The target is a bacterial DUF5666 domain-containing protein, and the sequence used here may represent just one domain of it.

Target sequence: MKMILWLMALLNVANVHAVVDRKCYVELANDTYVVIQGTIKDSQSAEIVFQKKGFELNGQLLMVKRVIECQPTEQTFNLEAAQRQEILQPR

The starting design, a helical minibinder of 91 residues: SFFMRTAIALDQIERPIDLAENDYNEMLDKAKANGDKKTEKFAKKLVDMALQINFIIKIAQKLVKARDKKGTLEYLKKLTQNIQDFIAEAN

The site is built largely from the target's strands. Binder helix 1 lies along the strand carrying Thr39 and reaches Asp21, Lys41, Lys52 and Lys53 of the target. Helix 2 covers the target segment from Lys53 to Met63, and in the starting model helix 3 touches the target's hydrophobic N-terminal stretch. All structures and effects on binding are computed, and none has been tested by experiment.

## Design 1: Asp29Tyr

According to the prediction, the Asp29Tyr variant binds far worse than the starting design. Asp29, on binder helix 1, forms a salt bridge with target Lys52. With tyrosine there, the complex cannot be modelled reliably, so there are no new contacts to read. Trading a charge pair for a bulky neutral ring is a plausible cause, and Asp29 stays.

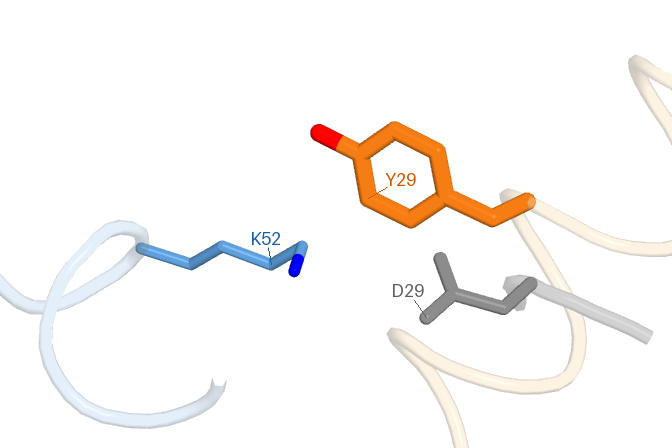
Asp29Tyr beside target Lys52, with the old side chain gray, the new one orange and target residues blue. Each close-up shows one of several predicted models, with close polar atoms joined by dashes; the text follows the consensus of the predictions, so the two can differ.

## Design 2: Asn22Asp

The predicted interaction suffers with Asn22Asp. On helix 1, Asn22 hydrogen-bonds to the target's Thr39 backbone and to Lys53, and rests against Val49. Aspartate only grazes these residues, perhaps because it lacks the amide's hydrogen-bond donor. Target Lys53 also switches its salt bridge from binder Glu21 to Asp18. The asparagine is kept.

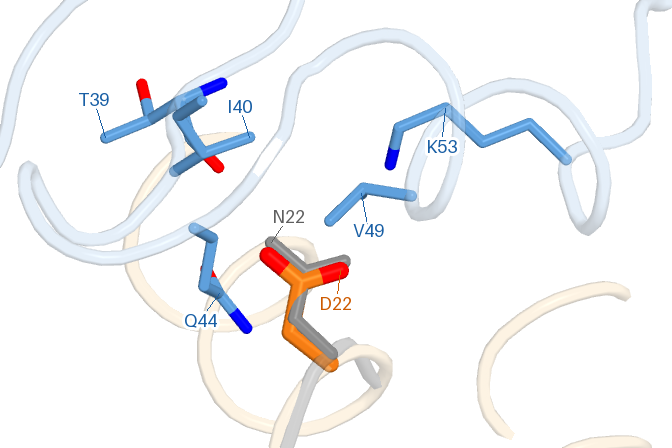
Asn22Asp among target Thr39, Ile40, Gln44, Val49 and Lys53.

## Design 3: Glu26Leu

The Glu26Leu variant is predicted to lose a great deal of affinity. Glu26, on helix 1, lies against target Gln44 and hydrogen-bonds to it. A leucine side chain cannot make that bond, which may contribute, but the variant's placement is too uncertain to show what happens. The mutation is dropped.

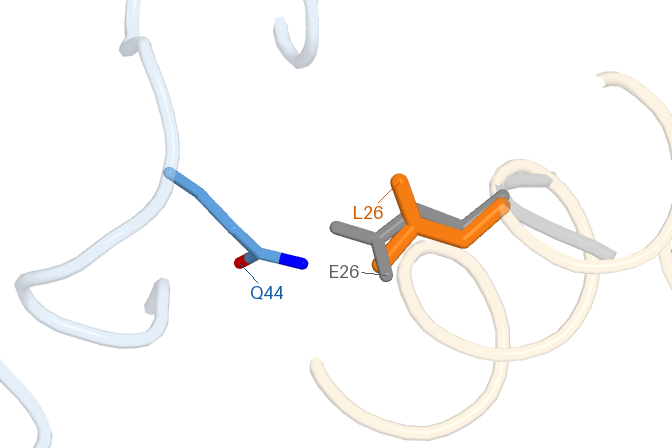
Glu26Leu near target Gln44, with the variant laid onto the earlier design's pose.

## Design 4: Arg15His

In the model, Arg15His binds worse than the starting design. Arg15, also on helix 1, forms a salt bridge with target Asp21 and a hydrogen bond with Thr39. Histidine bonds to Thr39 and sits against it, but this shorter, mostly neutral side chain loses the salt bridge, which probably accounts for part of the cost. Binder Leu51 also loses touch with target Lys53. Arg15 stays.

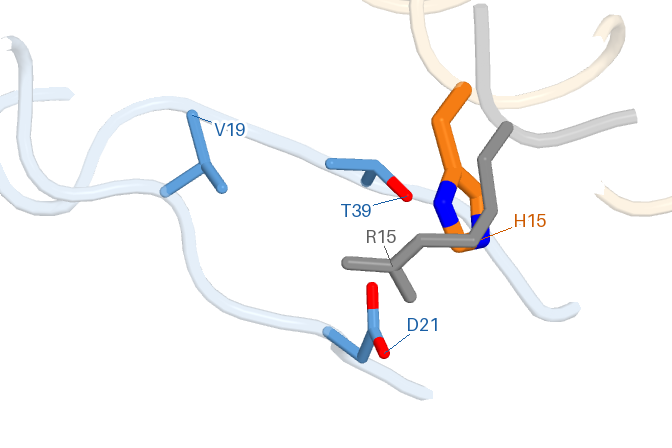
Arg15His with target Val19, Asp21 and Thr39.

## Design 5: Glu14Lys

The modelled interaction benefits from Glu14Lys. Glu14 on helix 1 has no stable partner, whereas lysine donates a hydrogen bond to the backbone of target Gln37. Elsewhere, binder Lys65 gains a bond to the backbone of target Arg91, binder Lys58 is no longer close to that arginine's charge, and binder Asn22 loses contact with target Val49. The gain may reflect both the new anchor and the shifts around Arg91. This becomes the best design so far.

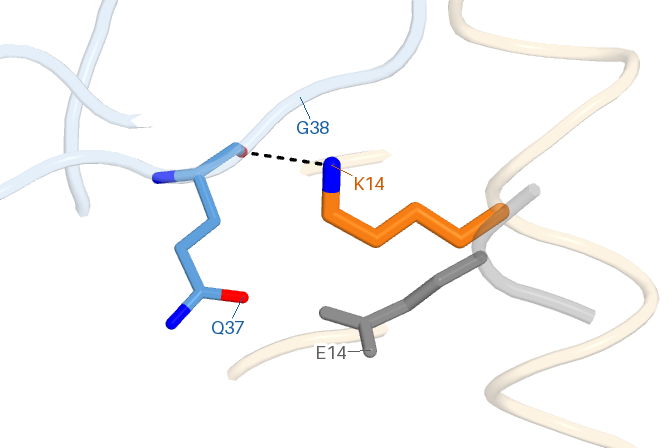
Glu14Lys beside target Gln37 and Gly38.

## Design 6: Lys58Gln

Adding Lys58Gln brings a large gain in predicted affinity. Lys58, on helix 2, lies against target Phe55 and Glu56. Glutamine preserves that packing and adds a hydrogen bond to the Glu56 backbone. A neutral amide, able both to donate and to accept, probably suits this strand better than a charge that is costly to shield from water. Binder Asp18 also settles against target Thr39, and binder Asn22 regains target Val49. The best design so far is now Glu14Lys/Lys58Gln.

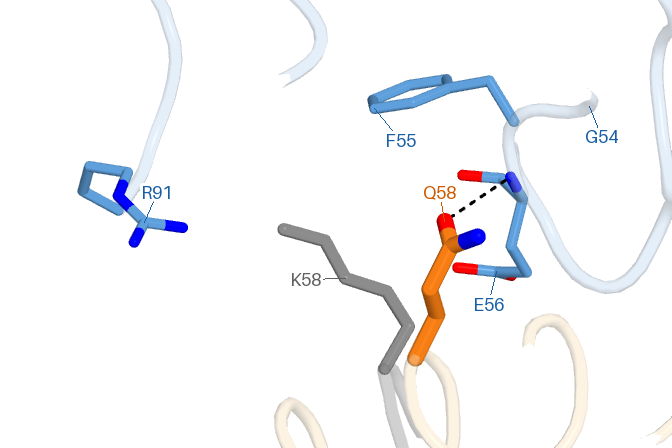
Lys58Gln with target Gly54, Phe55, Glu56 and Arg91.

## Design 7: Arg15Lys

The Arg15Lys variant is predicted to bind worse than the best design so far. Both side chains form a salt bridge with target Asp21, so the contacts do not explain the difference. Arginine's longer reach and flat guanidinium group may offer better geometry. Positive charge alone seems insufficient, and arginine is retained.

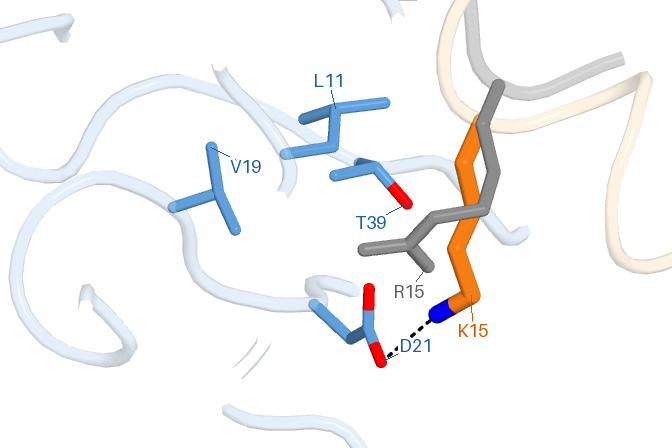
Arg15Lys with target Leu11, Val19, Asp21 and Thr39.

## Design 8: Leu51Asp

The computed interaction suffers badly with Leu51Asp. Leu51, on helix 2, makes a hydrophobic contact with target Met63, while aspartate scarcely reaches Gly54, Leu61 or Met63. The likely problem is lost packing together with a charge in nonpolar surroundings. New contacts elsewhere, including a salt bridge from binder Asp18 to target Lys53, do not compensate, and Leu51 stays.

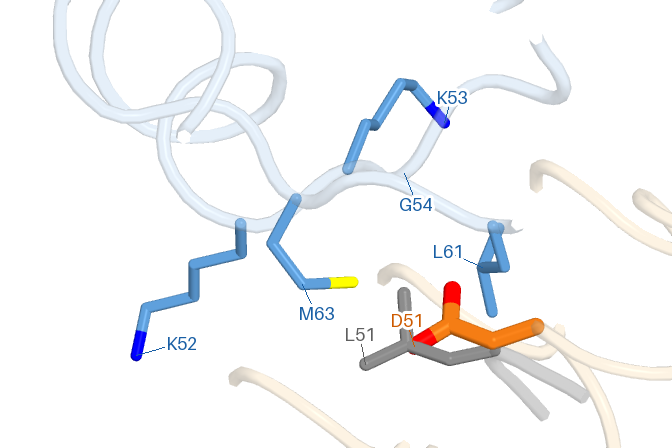
Leu51Asp among target Lys52, Lys53, Gly54, Leu61 and Met63.

## Design 9: Arg15Met

The Arg15Met variant loses affinity in the prediction. Methionine leans on target Thr39 but has no charge to pair with Asp21. Binder Asp18 also loses its packing against Thr39, while binder Leu51 picks up target Lys53. A long nonpolar chain appears to be a poor substitute for arginine, and it is not carried forward.

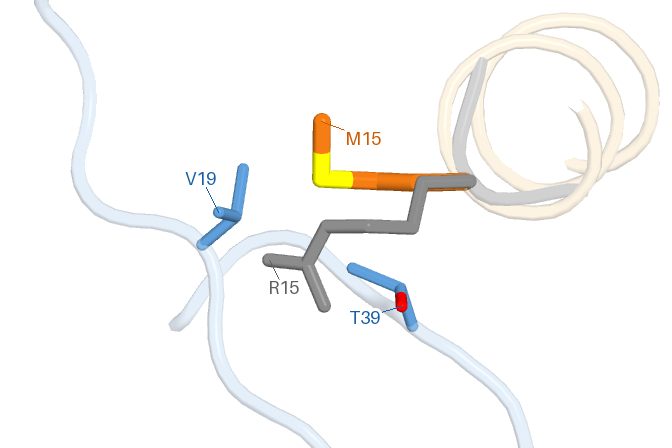
Arg15Met near target Val19 and Thr39, with the old binder laid onto the new pose.

## Design 10: Lys65Ile

According to the prediction, Lys65Ile binds better than the best design so far. Lys65, on helix 2, lies against target Arg91 and hydrogen-bonds to its backbone, but this brings like charges together. Isoleucine only brushes target Pro90 and Arg91. Relief from repulsion is therefore the likeliest explanation, apparently outweighing the lost bond. Glu14Lys/Lys58Gln/Lys65Ile is carried forward.

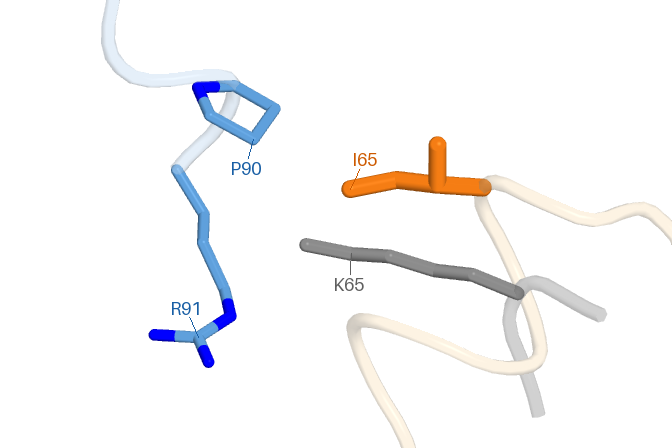
Lys65Ile beside target Pro90 and Arg91.

## Design 11: Arg15Ser

The interaction is predicted to weaken with Arg15Ser. Serine touches target Thr39 and hydrogen-bonds to it, but the salt bridge to Asp21 is gone. Bonds from binder Lys14 and Gln58 to the target backbone, at Gln37 and Gly54 respectively, also disappear. As with histidine and methionine, contact with Thr39 does not seem to replace what arginine provides, so Arg15 remains.

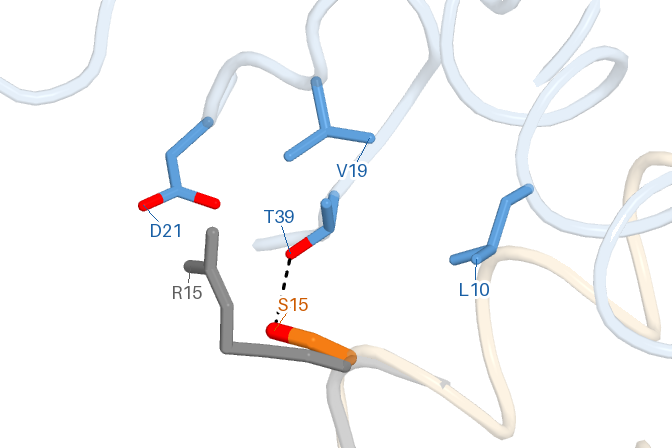
Arg15Ser with target Leu10, Val19, Asp21 and Thr39.

## Design 12: Gln52Met

The Gln52Met variant keeps about the same predicted affinity. Neither glutamine nor methionine at this binder position makes a lasting contact with the target, which probably explains why the change in polarity matters so little. The best design so far is unchanged.

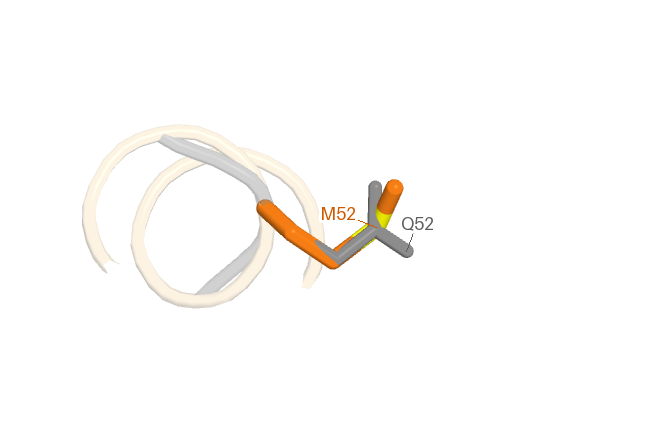
Gln52Met on the binder, with no target residue close enough to draw.

## Design 13: Asp18Ser

The model has Asp18Ser binding worse than the best design so far. Asp18, on helix 1, sits against target Thr39 and hydrogen-bonds to its backbone. The shorter serine does neither and has only a glancing contact with target Lys53. Binder Lys14 loses its bond to target Gln37, and binder Gln58 gives up target Gly54 and Phe55 while gaining a bond to Arg91. Asp18 may thus help seat both helices, and it is kept.

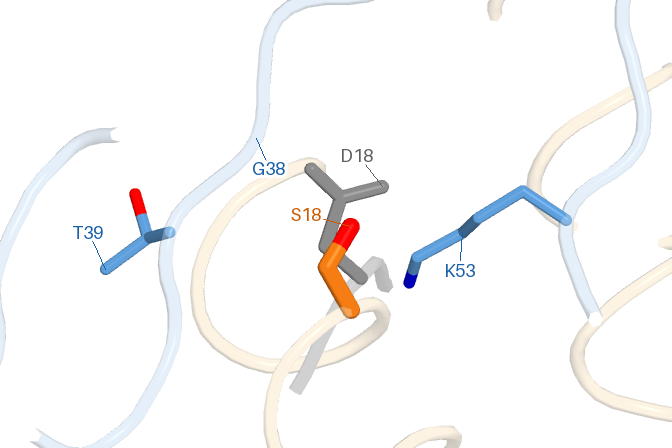
Asp18Ser with target Gly38, Thr39 and Lys53.

## Design 14: Glu21Tyr

The predicted interaction is essentially unaffected by Glu21Tyr. Glu21, on helix 1, forms a salt bridge with target Lys53, whereas tyrosine lies along target Lys52 and bonds to its backbone. Binder Asp18 takes over the pairing with Lys53, and binder Leu51 gains target Leu61, but binder Asn22 loses target Val49 and Lys53. Gains and losses seem to cancel, and Glu21 stays.

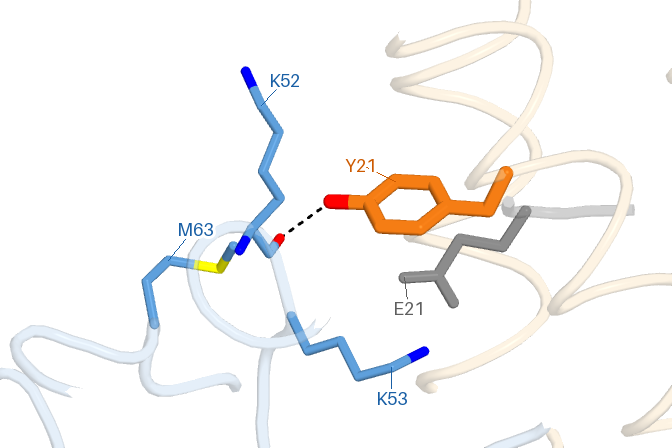
Glu21Tyr near target Lys52, Lys53 and Met63.

## Design 15: Phe55Trp

The Phe55Trp variant of the binder is expected to roughly keep its affinity. On helix 2, the phenylalanine ring covers target Glu56, Gly59, Gln60 and Leu61. Tryptophan retains all but Gln60 and adds a hydrogen bond to the Gly59 backbone, while binder Gln58 gains one to target Arg91. This surface appears to accept either aromatic ring without rewarding the larger, so phenylalanine is retained.

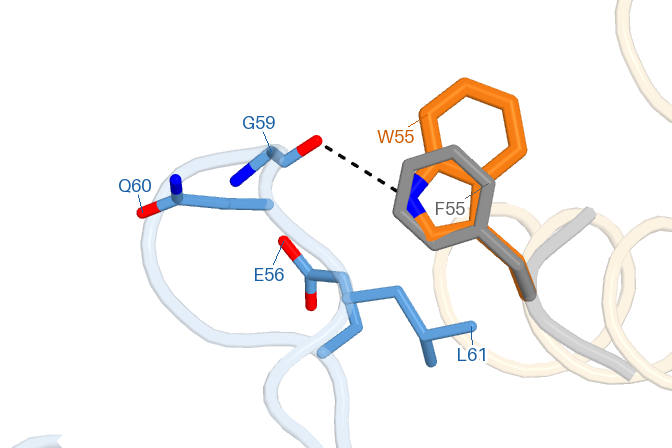
Binder Phe55Trp against target Glu56, Gly59, Gln60 and Leu61.

## Design 16: Ile83Thr

According to the prediction, Ile83Thr binds about as well as the best design so far. Ile83, on helix 3, touches target Leu7 in the starting model but has no consistent contact in the current background. Threonine meets Leu7 again, as does binder Ile13, and binder Arg15 and Ile65 gain contacts with target Thr39 and Pro90, respectively. The extra packing apparently adds little, and the mutation is not adopted.

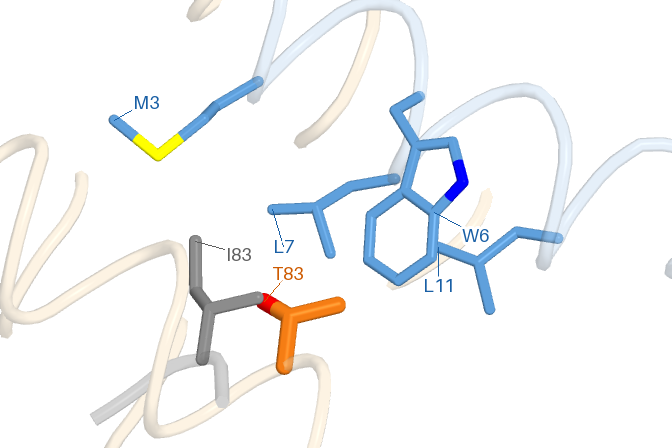
Ile83Thr with target Met3, Trp6, Leu7 and Leu11.

## Design 17: Gln52Glu

The computed interaction is practically unchanged by Gln52Glu. Like glutamine and methionine, glutamate at binder position 52 finds no steady partner on the target. The position seems to tolerate a negative charge as readily as a nonpolar chain, and Gln52 stays.

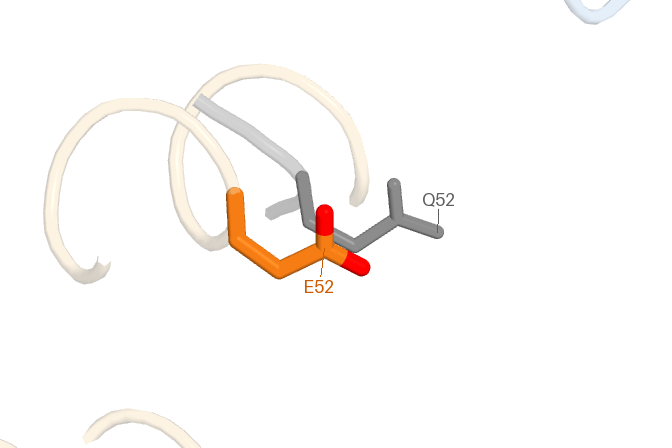
Gln52Glu on the binder, with no target residue near enough to show.

## Design 18: Gln58Asn

The Gln58Asn variant loses predicted affinity. In the best design so far, binder Gln58 hydrogen-bonds to the target backbone at Gly54 and Glu56 and lies against target Phe55 and Glu56. Asparagine holds on to Glu56 alone. It carries the same amide on a chain one methylene shorter, so reach is probably what matters, and glutamine is kept.

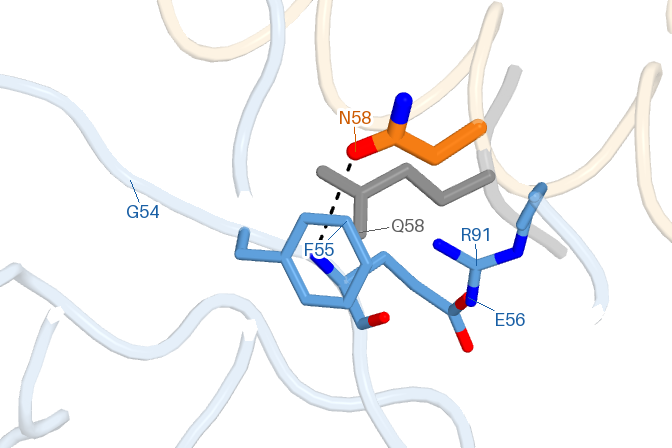
Gln58Asn with target Gly54, Phe55, Glu56 and Arg91.

## What the target wants from a binder

The best design overall is Glu14Lys/Lys58Gln/Lys65Ile, which has a confidently modelled interface and is predicted to bind far better than the start.

Its sequence: SFFMRTAIALDQIKRPIDLAENDYNEMLDKAKANGDKKTEKFAKKLVDMALQINFIIQIAQKLVIARDKKGTLEYLKKLTQNIQDFIAEAN

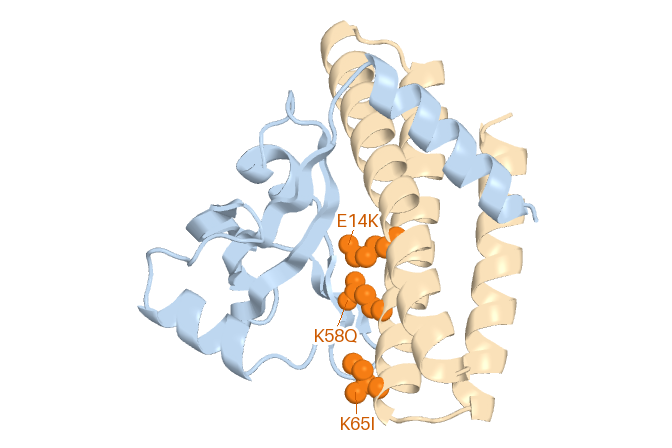
The whole final complex, with the target pale blue, the binder pale orange and the Glu14Lys/Lys58Gln/Lys65Ile side chains as orange spheres.

On helix 1, the predictions favor polar side chains that reach the target's backbone: lysine at 14 for Gln37, and aspartate at 18 and asparagine at 22 for Thr39. Around them, they favor arginine at 15 facing target Asp21, glutamate at 26 facing Gln44 and aspartate at 29 facing Lys52.

On helix 2, they favor a hydrophobic leucine at 51 against target Met63, an aromatic ring at 55 over the turn around target Gly59, and glutamine at 58, the source of the largest predicted gain, bonding to the target backbone. At 65, uncharged isoleucine is preferred to lysine beside target Arg91. Binder Leu19 and Ile59 add packing, and Asp23 and Lys62 pair with target Lys41 and Glu56, respectively, though no mutation tests their importance.

Binder positions 21, 52 and 83 tolerate the substitutions tried. The models argue most strongly against putting an acid at 51 or exchanging the acids at 26 and 29 for hydrophobic groups. They also disfavor shortening the side chains at 18 and 58, turning the amide at 22 into an acid, and replacing Arg15, even with lysine.